Engineer: How does a binder grip a surface where acidic side chains and exposed backbone, both costly to take out of water, lie beside an aromatic ring? That is the problem at this site on a Rad60/SUMO-like domain containing protein from Cannabaceae.

The target sequence is: MDSNSNKRKSMEVAPGDDNDQDDDDGIPTLGITVLSQGTATSETYFQIKINCPLFKLLKTFCRHQNVDYKTMQFLYNGKRIHPKQTPKSLNMKDGDQIDAISHIDGGGAF

The starting binder, a nanobody, is: EVQVVESGGGLVQPGGSLRLSCAASGFTFSGGKVVIGWYRQAPGNQHERVAIILPNDTTNYPDSVKGRFTISRDNAKNTGYLQMNSLKSEDTAVYYCAAWITGNPRRQYWGQGTQVTVSS

Here is the predicted structure of the unmutated complex.
């Protein structure tokens, strides 16, 4: 159940990241965004460890947007992201963008 | 309260240059946690992100502007910049600045936009 919030706290961030530098395992992180366009454009910024499955980031995004992960399609460079892929396996770079679209609307969940 | 305001737009001939500014108030860049993005929107189109700069100064650009546009920021002046060179008619759009505080990705702050028109 996603959290109710009239205002979301600005500290909600990527999986493994409530202060994930504190995990202290030496694994590098990247800044990755999810761009969603529909009735309003928004882009959400996440820090994620390069070995973390992108599924965790995408679930967190869906929770914050109050949408069901199963109704969404996520693309990186035009290709569908599979749940076990990681930033490392996709050779992602800092500042790379994931496109979020609704499977039915083709325009994502705005 | 937090604001960002764009300036520097205008009319320019193809091949020309413009520098856009993104002045922030209500927070400071000196905390080192700020992410800045530039977006553009032409009539009838969705927003396109044309640049992002991360807290560690790493930058990222789409192929449509790579090599022509440069994002930067001056933390002491609390201002971000977009240098646009070799402008083309296809670059005509309203340009928006947006900012996030790292560790606070839900607080995206958008400016009102500044028009850039590239026309002979």
């Amino acid at each position: 159940m996603d959290s109710n919030s009239n205002k979301r706290k600005s500290m909600e961030v990527a999986p493994g990241d409530d202060n994930d530098q504190d995990d202290d395992d030496g694994i590098p992180t990247l800044g990755i965004t999810v761009l969603s366009q529909g009735t309003a454009t928004s882009e959400t910024y996440f820090q994620i460890k390069i070995n973390c499955p992108l599924f965790k980031l995408l679930k967190t995004f869906c929770r914050h947007q109050n949408v069901d992960y199963k109704t969404m399609q996520f693309l990186y460079n035009g290709k569908r992201i599979h749940p076990k892929q990681t930033p490392k396996s996709l050779n992602m770079k800092d500042g790379d963008q994931i496109d979020a679209i609704s499977h039915i609307d083709g325009g994502g969940a705005f | 309260e937090v604001q960002v305001v764009e300036s520097g737009g205008g009319l320019v001939q193809p091949g020309g240059s413009l520098r856009l500014s993104c002045a922030a108030s209500g927070f400071t860049f000196s905390g080192g946690k700020v992410v800045i993005g530039w977006y553009r929107q032409a009539p009838g189109n969705q927003h396109e992100r044309v640049a992002i700069i991360l807290p560690n100064d790493t930058t990222n650009y789409p192929d449509s502007v790579k090599g022509r546009f440069t994002i930067s920021r001056d933390n002491a002046k609390n201002t971000g910049y977009l240098q646009m060179n070799s402008l083309k008619s296809e670059d005509t759009a309203v340009y928006y600045c947006a900012a996030w505080i790292t560790g606070n990705p839900r607080r995206q702050y958008w400016g009102q936009g500044t028009q850039v028109t590239v026309s002979s």

Analyst: Every structure and binding outcome here is computed rather than measured. Numbering runs sequentially along each chain, without an antibody scheme. Each variant is compared with the current lead, initially the starting design.

Engineer: Is the L54V+G103F variant predicted to bind worse than the current lead?

Analyst: Yes, far worse. In the lead, CDR2 Leu54 rests against target Tyr45, Asp94 and Gly95, while CDR3 Gly103 grazes target Glu12. The variant has no reliable pose. Valine may fall short of that patch, or phenylalanine may crowd the loop, but the effects cannot be separated.

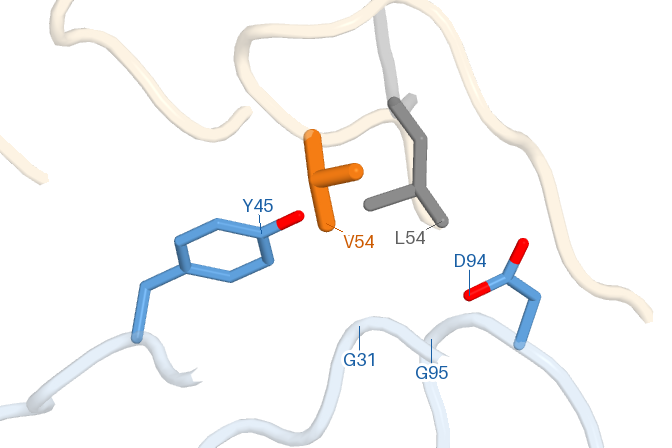
L54V near target Tyr45, Asp94 and Gly95, with the old side chain gray, the new one orange and target residues blue. Here and below, any dashes link polar atoms that lie close in one sampled model; the discussion ignores those that don't recur across predictions.

Engineer: Gain, loss or no change from I52T+Q108E?

Analyst: A large predicted loss. The lead's CDR2 Ile52 brushes target Thr33 and Gly95, and CDR3 Gln108 hydrogen-bonds to the backbone of target Glu43. No convincing complex emerges afterward. Glutamate lacks the amide donor and brings negative charge toward an acidic residue, though the threonine could also contribute.

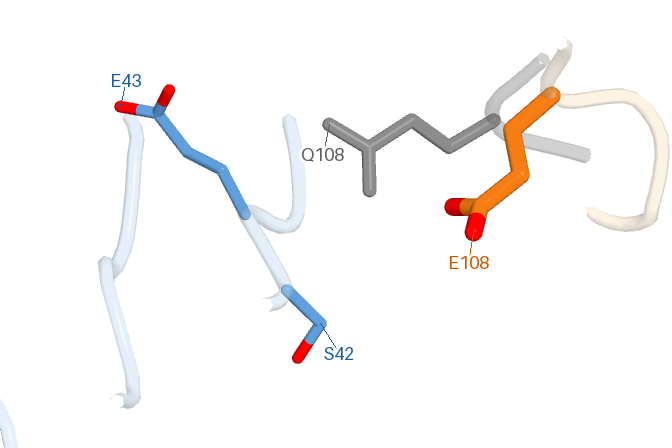
Q108E laid onto the earlier pose, beside target Ser42 and Glu43.

Engineer: Would I52H+W100I be expected to raise or lower binding?

Analyst: Lower it sharply, most likely. The lead's CDR3 Trp100 lies against target Glu43 and hydrogen-bonds to its backbone. Isoleucine cannot make that bond, and histidine puts a polar ring at binder position 52. With both changed and the placement uncertain, neither can be blamed alone.

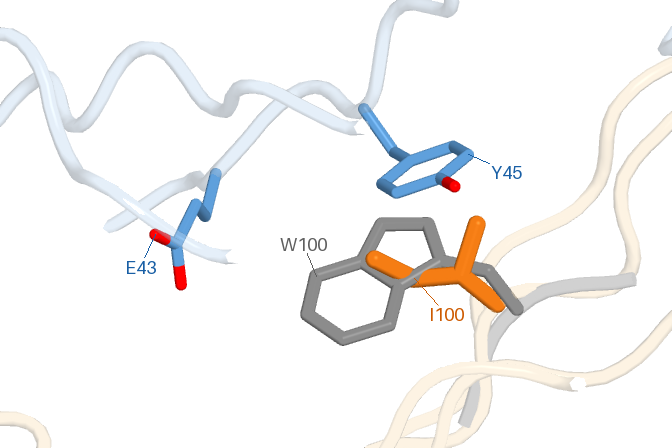
W100I laid onto the earlier pose, beside target Glu43 and Tyr45.

Engineer: Is predicted binding preserved, improved or reduced following P55H+N56D?

Analyst: Greatly reduced. In the lead's CDR2, Pro55 only skims target Tyr45, and Asn56 skims target Asp94. The variant finds no dependable placement. Losing proline may loosen the loop, and the new aspartate may repel the target's Asp94.

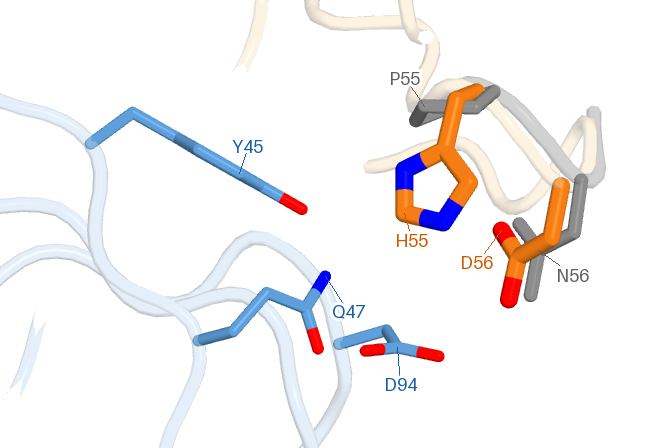
P55H+N56D laid onto the earlier pose, near target Tyr45, Gln47 and Asp94.

Engineer: In deciding what to keep, should we expect T58N+N60D to bind worse?

Analyst: Yes, much worse. The lead's CDR2 Thr58 leans on target Asp94. Its Asn60 sits against target Gly95 and hydrogen-bonds to the Asp94 backbone and to Asp96. The variant's pose is unresolved, but replacing a hydrogen-bond donor with a carboxylate plausibly suits this acidic loop poorly.

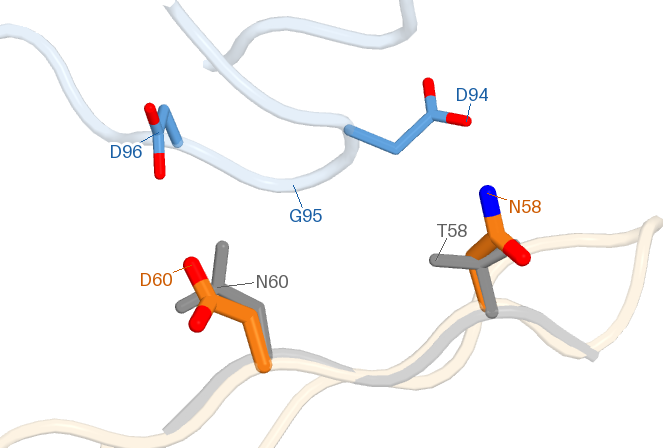
T58N+N60D laid onto the earlier pose, beside target Asp94, Gly95 and Asp96.

Engineer: How's predicted binding affected by Q108K?

Analyst: Very negatively. This edit alone removes the binder amide that bonds to the backbone of target Glu43, and no credible pose remains. Lysine might look attractive near a glutamate, but the bond is to backbone, so glutamine's reach and geometry probably matter more than opposite charge.

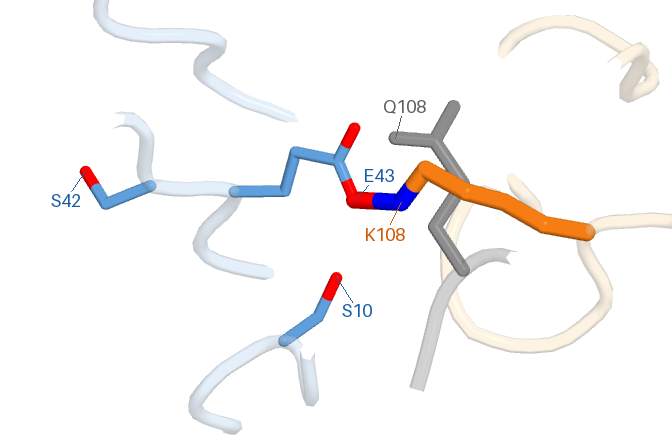
Q108K with target Ser10, Ser42 and Glu43.

Engineer: Is R106N+Q108Y predicted to bind worse than the current lead?

Analyst: Yes, by a wide margin. The lead's CDR3 Arg106 contacts target His64, and the variant cannot be placed with confidence. Losing binder Gln108 could suffice, as the lysine variant suggests, so this says little about R106N itself.

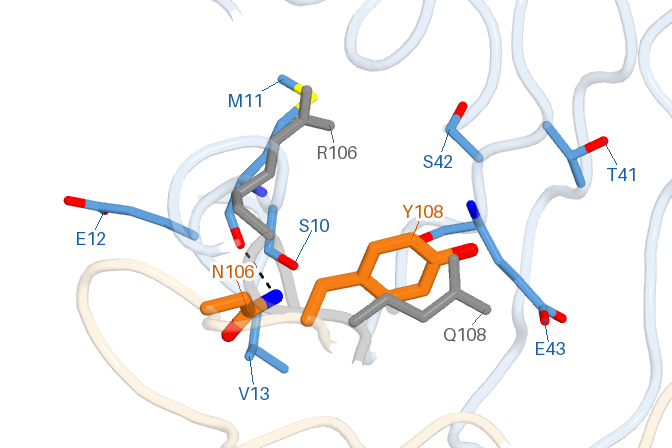
R106N+Q108Y with target Ser10 to Val13 and Thr41 to Glu43.

Engineer: Gain, loss or no change from T28S+W100F?

Analyst: A predicted gain, making this the current lead. Binder position 28, in CDR1, has no lasting target contact either way. Phe100 stays against target Glu43 but gives up tryptophan's hydrogen bond. As the binder shifts, its Thr102 meets target Tyr45 and its Gln108 gains packing and a hydrogen bond with target Ser42. The smaller ring may allow closer seating, although neither edit is isolated.

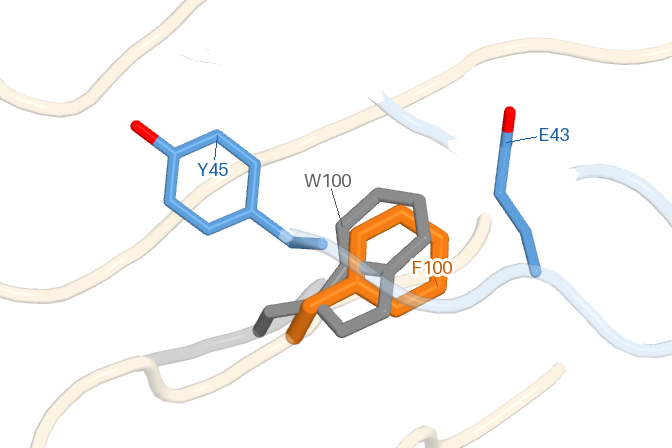
W100F beside target Glu43 and Tyr45.

Engineer: Relative to this lead, would N104G be expected to raise or lower binding?

Analyst: Lower it, most likely by a lot. CDR3 Asn104 has no persistent target contact, yet the variant lacks a trustworthy pose. The contacts do not explain this. Glycine may make the loop too flexible.

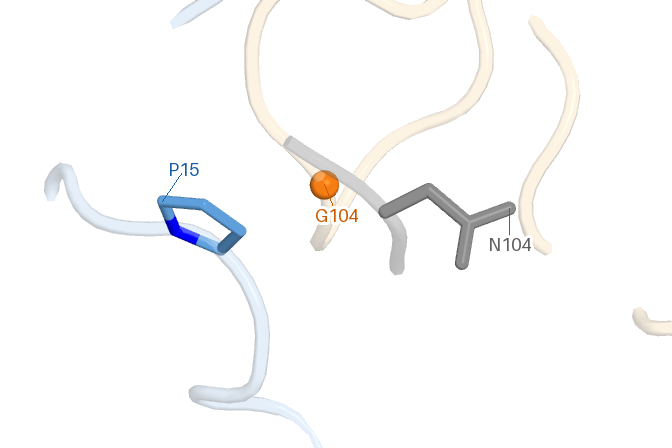
N104G laid onto the earlier pose, near target Pro15.

Engineer: Is binding preserved, improved or reduced following L54S+F100R?

Analyst: Heavily reduced, in the prediction. The lead's Leu54 covers target Asp94 and Gly95, and its Phe100 meets target Glu43. Both nonpolar side chains become polar, and no clear binding mode survives. Serine may leave a gap, and any attraction between arginine and the target glutamate does not rescue the pair.

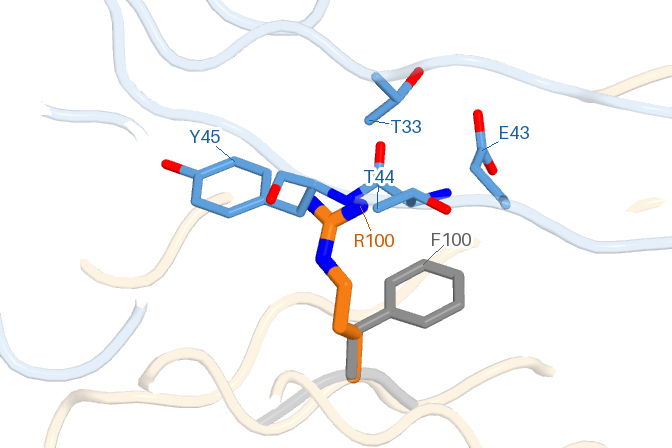
F100R laid onto the earlier pose, near target Thr33, Glu43, Thr44 and Tyr45.

Engineer: Should N56Y+P105Y bind worse than the design we are keeping?

Analyst: Yes, it is predicted to be worse. Binder Asn56 loses its glancing contact with target Asp94, while CDR3 position 105 has no stable partner before or after. The binder moves, and neither tyrosine steadily engages the target. These small contact changes do not really explain the decline.

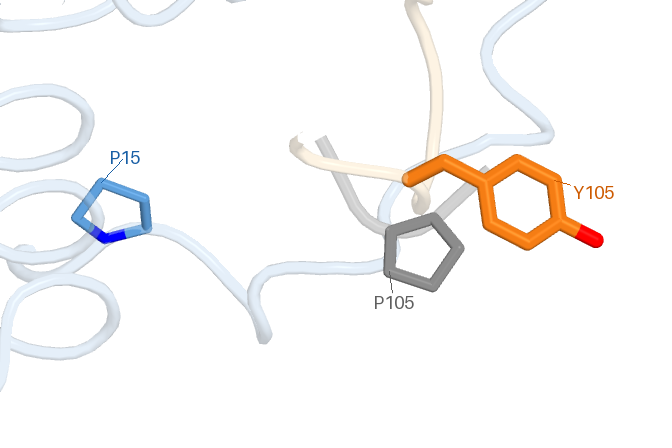
P105Y near target Pro15.

Engineer: How's predicted binding affected by T102I?

Analyst: It isn't, really. Threonine and isoleucine at this CDR3 position both rest on target Tyr45. Both branch near the backbone, so shape may matter more here than the hydroxyl. The current lead keeps Thr102.

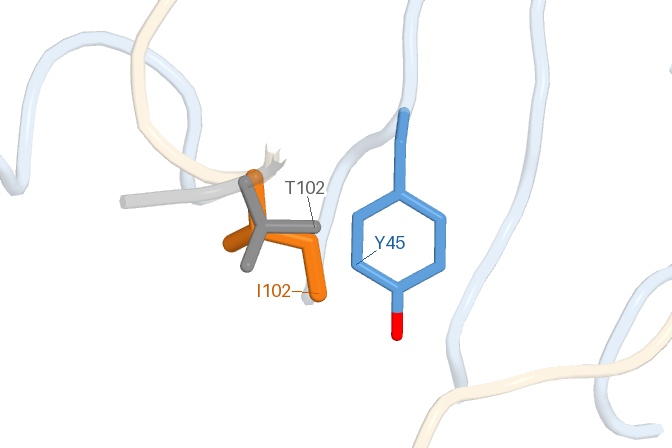
T102I beside target Tyr45, with the old binder laid onto the new pose.

Engineer: Is F100K+R106N worse at binding than the current lead?

Analyst: No, it is predicted to be better, and both edits carry forward. Binder Lys100 lies against target Glu43, with no salt bridge evident. In an adjusted pose, binder position 106 trades a faint contact with target His64 for a hydrogen bond from its own backbone to target Ser10. Either edit could be responsible.

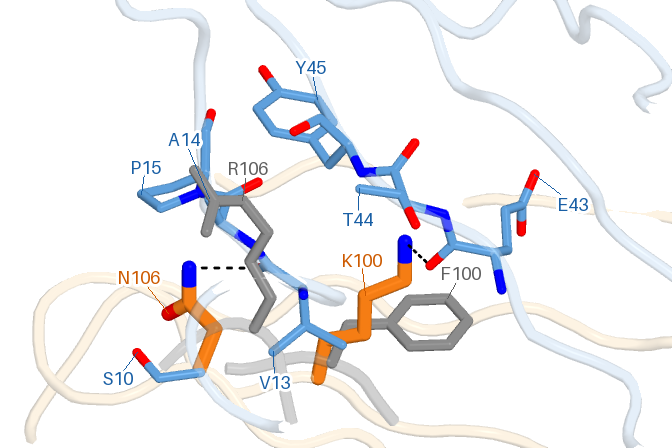
F100K+R106N near target Ser10, Glu43 and Tyr45, with the old binder laid onto the new pose.

Engineer: Gain, loss or no change from N106S?

Analyst: No real change is predicted. The pose shifts, and binder Ser106 holds no regular target contact. The lost bond to target Ser10 therefore seems dispensable. Asn106 stays in the current lead.

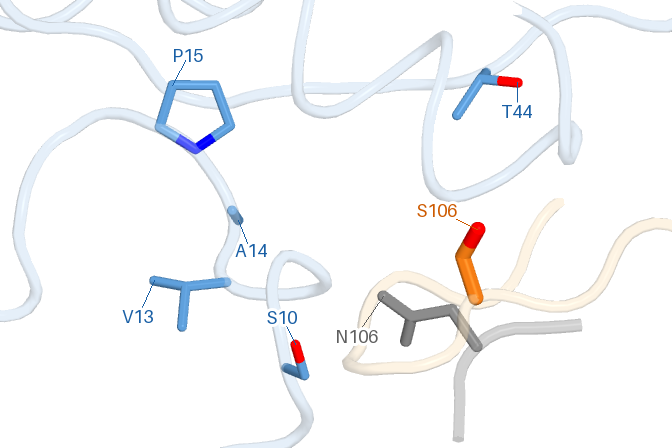
N106S with target Ser10, Val13, Pro15 and Thr44.

Engineer: Would N60R be expected to raise or lower binding?

Analyst: Lower it steeply, most likely. The lead's Asn60 still bonds to the backbone of target Asp94 and to Asp96, fitting against Gly95. Arginine yields no reliable complex despite its complementary charge, perhaps because it is too long for that arrangement.

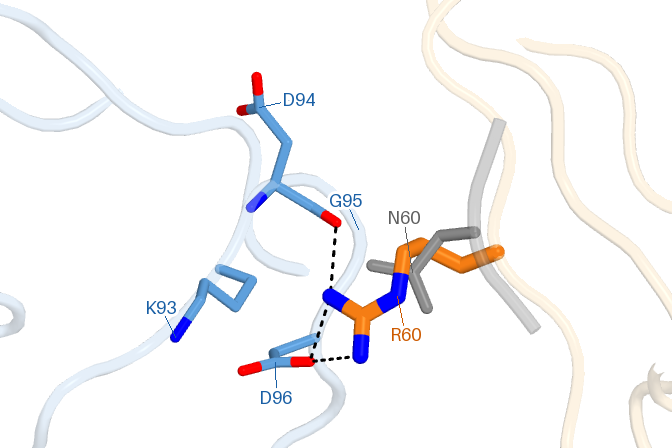
N60R beside target Lys93, Asp94, Gly95 and Asp96.

Engineer: Is predicted binding preserved, improved or reduced following N60K+R107L?

Analyst: Severely reduced. The lead's CDR3 Arg107 has no consistent target partner, whereas its Asn60 bonds to the acidic loop. The variant's placement is doubtful. Losing that amide is the likelier cause, although R107L cannot be cleared.

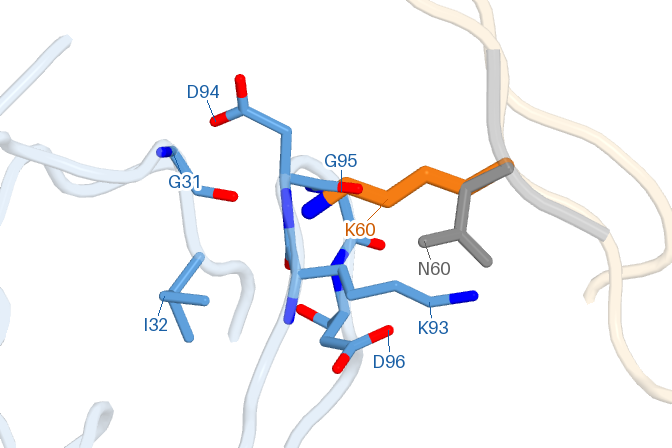
N60K laid onto the earlier pose, near target Lys93 to Asp96.

Engineer: For choosing what to keep, should I52Y+L54N bind worse than the current lead?

Analyst: Yes, the prediction is far worse. The lead's Ile52 lightly touches target Thr33, Glu43 and Gly95, and its Leu54 spans target Tyr45, Asp94 and Gly95. Tyrosine may crowd that space, while asparagine may bury a polar group without a partner. Lacking a settled pose, both ideas remain inference.

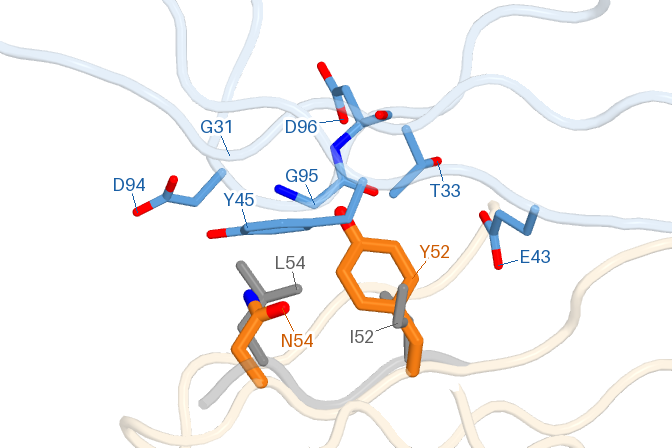
I52Y+L54N laid onto the earlier pose, near target Thr33, Glu43, Tyr45, Asp94 and Gly95.

Engineer: How's predicted binding affected by N60T?

Analyst: Negatively, and strongly so. Threonine is small and neutral, yet it also leaves the binder without a convincing pose. Its hydroxyl probably cannot reproduce the amide's bonds to target Asp94 and Asp96. A need for asparagine's particular geometry would fit every replacement at binder position 60.

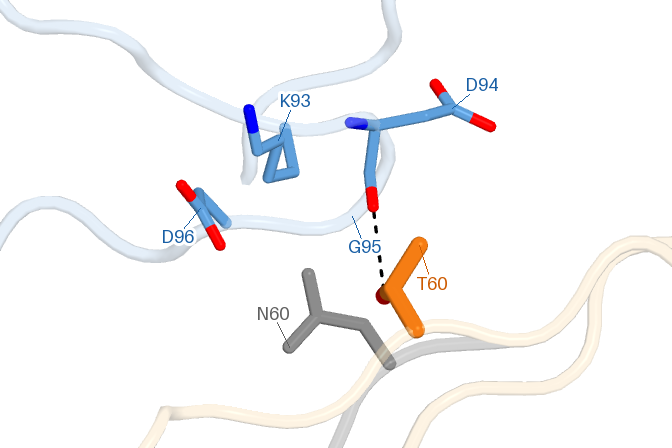
N60T beside target Lys93, Asp94, Gly95 and Asp96.

Engineer: Is K100I worse at binding than the current lead?

Analyst: No, it is predicted to be better and becomes the current lead. Binder Ile100 keeps the contact with target Glu43, so positive charge appears unnecessary there. The binder resettles: its Asn106 now lies against target Tyr45 and bonds to that residue's backbone, and framework Trp110 meets target Ser42. A compact nonpolar side chain may permit this fit. That also casts suspicion on I52H in the earlier I52H+W100I variant, though the backgrounds differ.

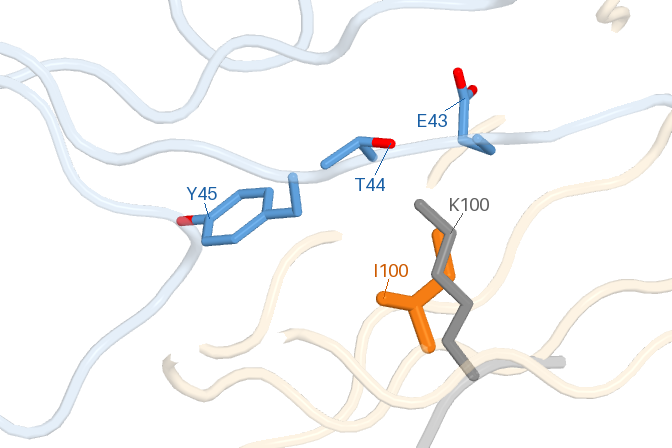
K100I beside target Glu43, Thr44 and Tyr45.

Engineer: Which design ranks best overall?

Analyst: This one, carrying T28S+W100I+R106N relative to the start. It is predicted to bind far better than the starting design, with a confidently modelled interface.

Its sequence is: EVQVVESGGGLVQPGGSLRLSCAASGFSFSGGKVVIGWYRQAPGNQHERVAIILPNDTTNYPDSVKGRFTISRDNAKNTGYLQMNSLKSEDTAVYYCAAIITGNPNRQYWGQGTQVTVSS

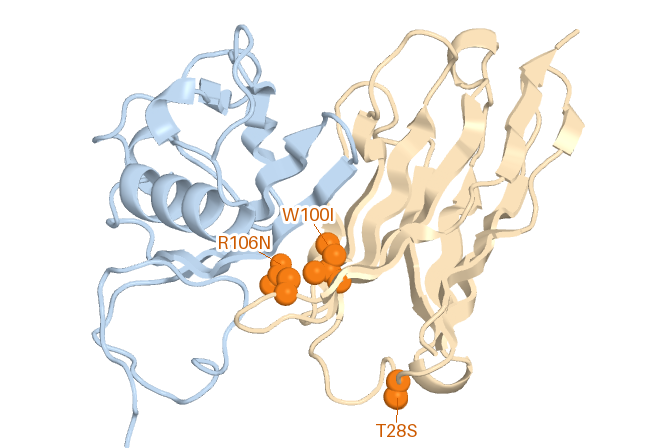
The final complex, with the target pale blue, the binder pale orange and side chains that differ from the start as orange spheres.

Engineer: What does this target want from a binder?

Analyst: The predictions favor precisely placed neutral amides: binder Asn60 at the target's Asp94 to Asp96 loop, and binder Gln108 at the backbone of target Glu43. They also favor Ile100 against that glutamate, and probably nonpolar Leu54 and Ile52, although those two change only in paired edits. Binder position 102 accepts threonine or isoleucine against target Tyr45. Position 106 tolerates serine in the Lys100 design, but its asparagine makes more contact in the final one.

The framework supplies contacts that no edit tests. Binder Tyr39 hydrogen-bonds to target Glu43, and binder Arg49 forms a salt bridge with it while bonding to target Thr33, Gly95 and Gln97. Binder Gln46, His47 and Trp110 cover target Gln37, Thr41 and Ser42.

The predictions argue against swapping the two key amides for positive charges simply because the target is acidic, and against glycine at binder position 104. They favor keeping the CDR2 contacts intact and refining the fit around position 100 in CDR3.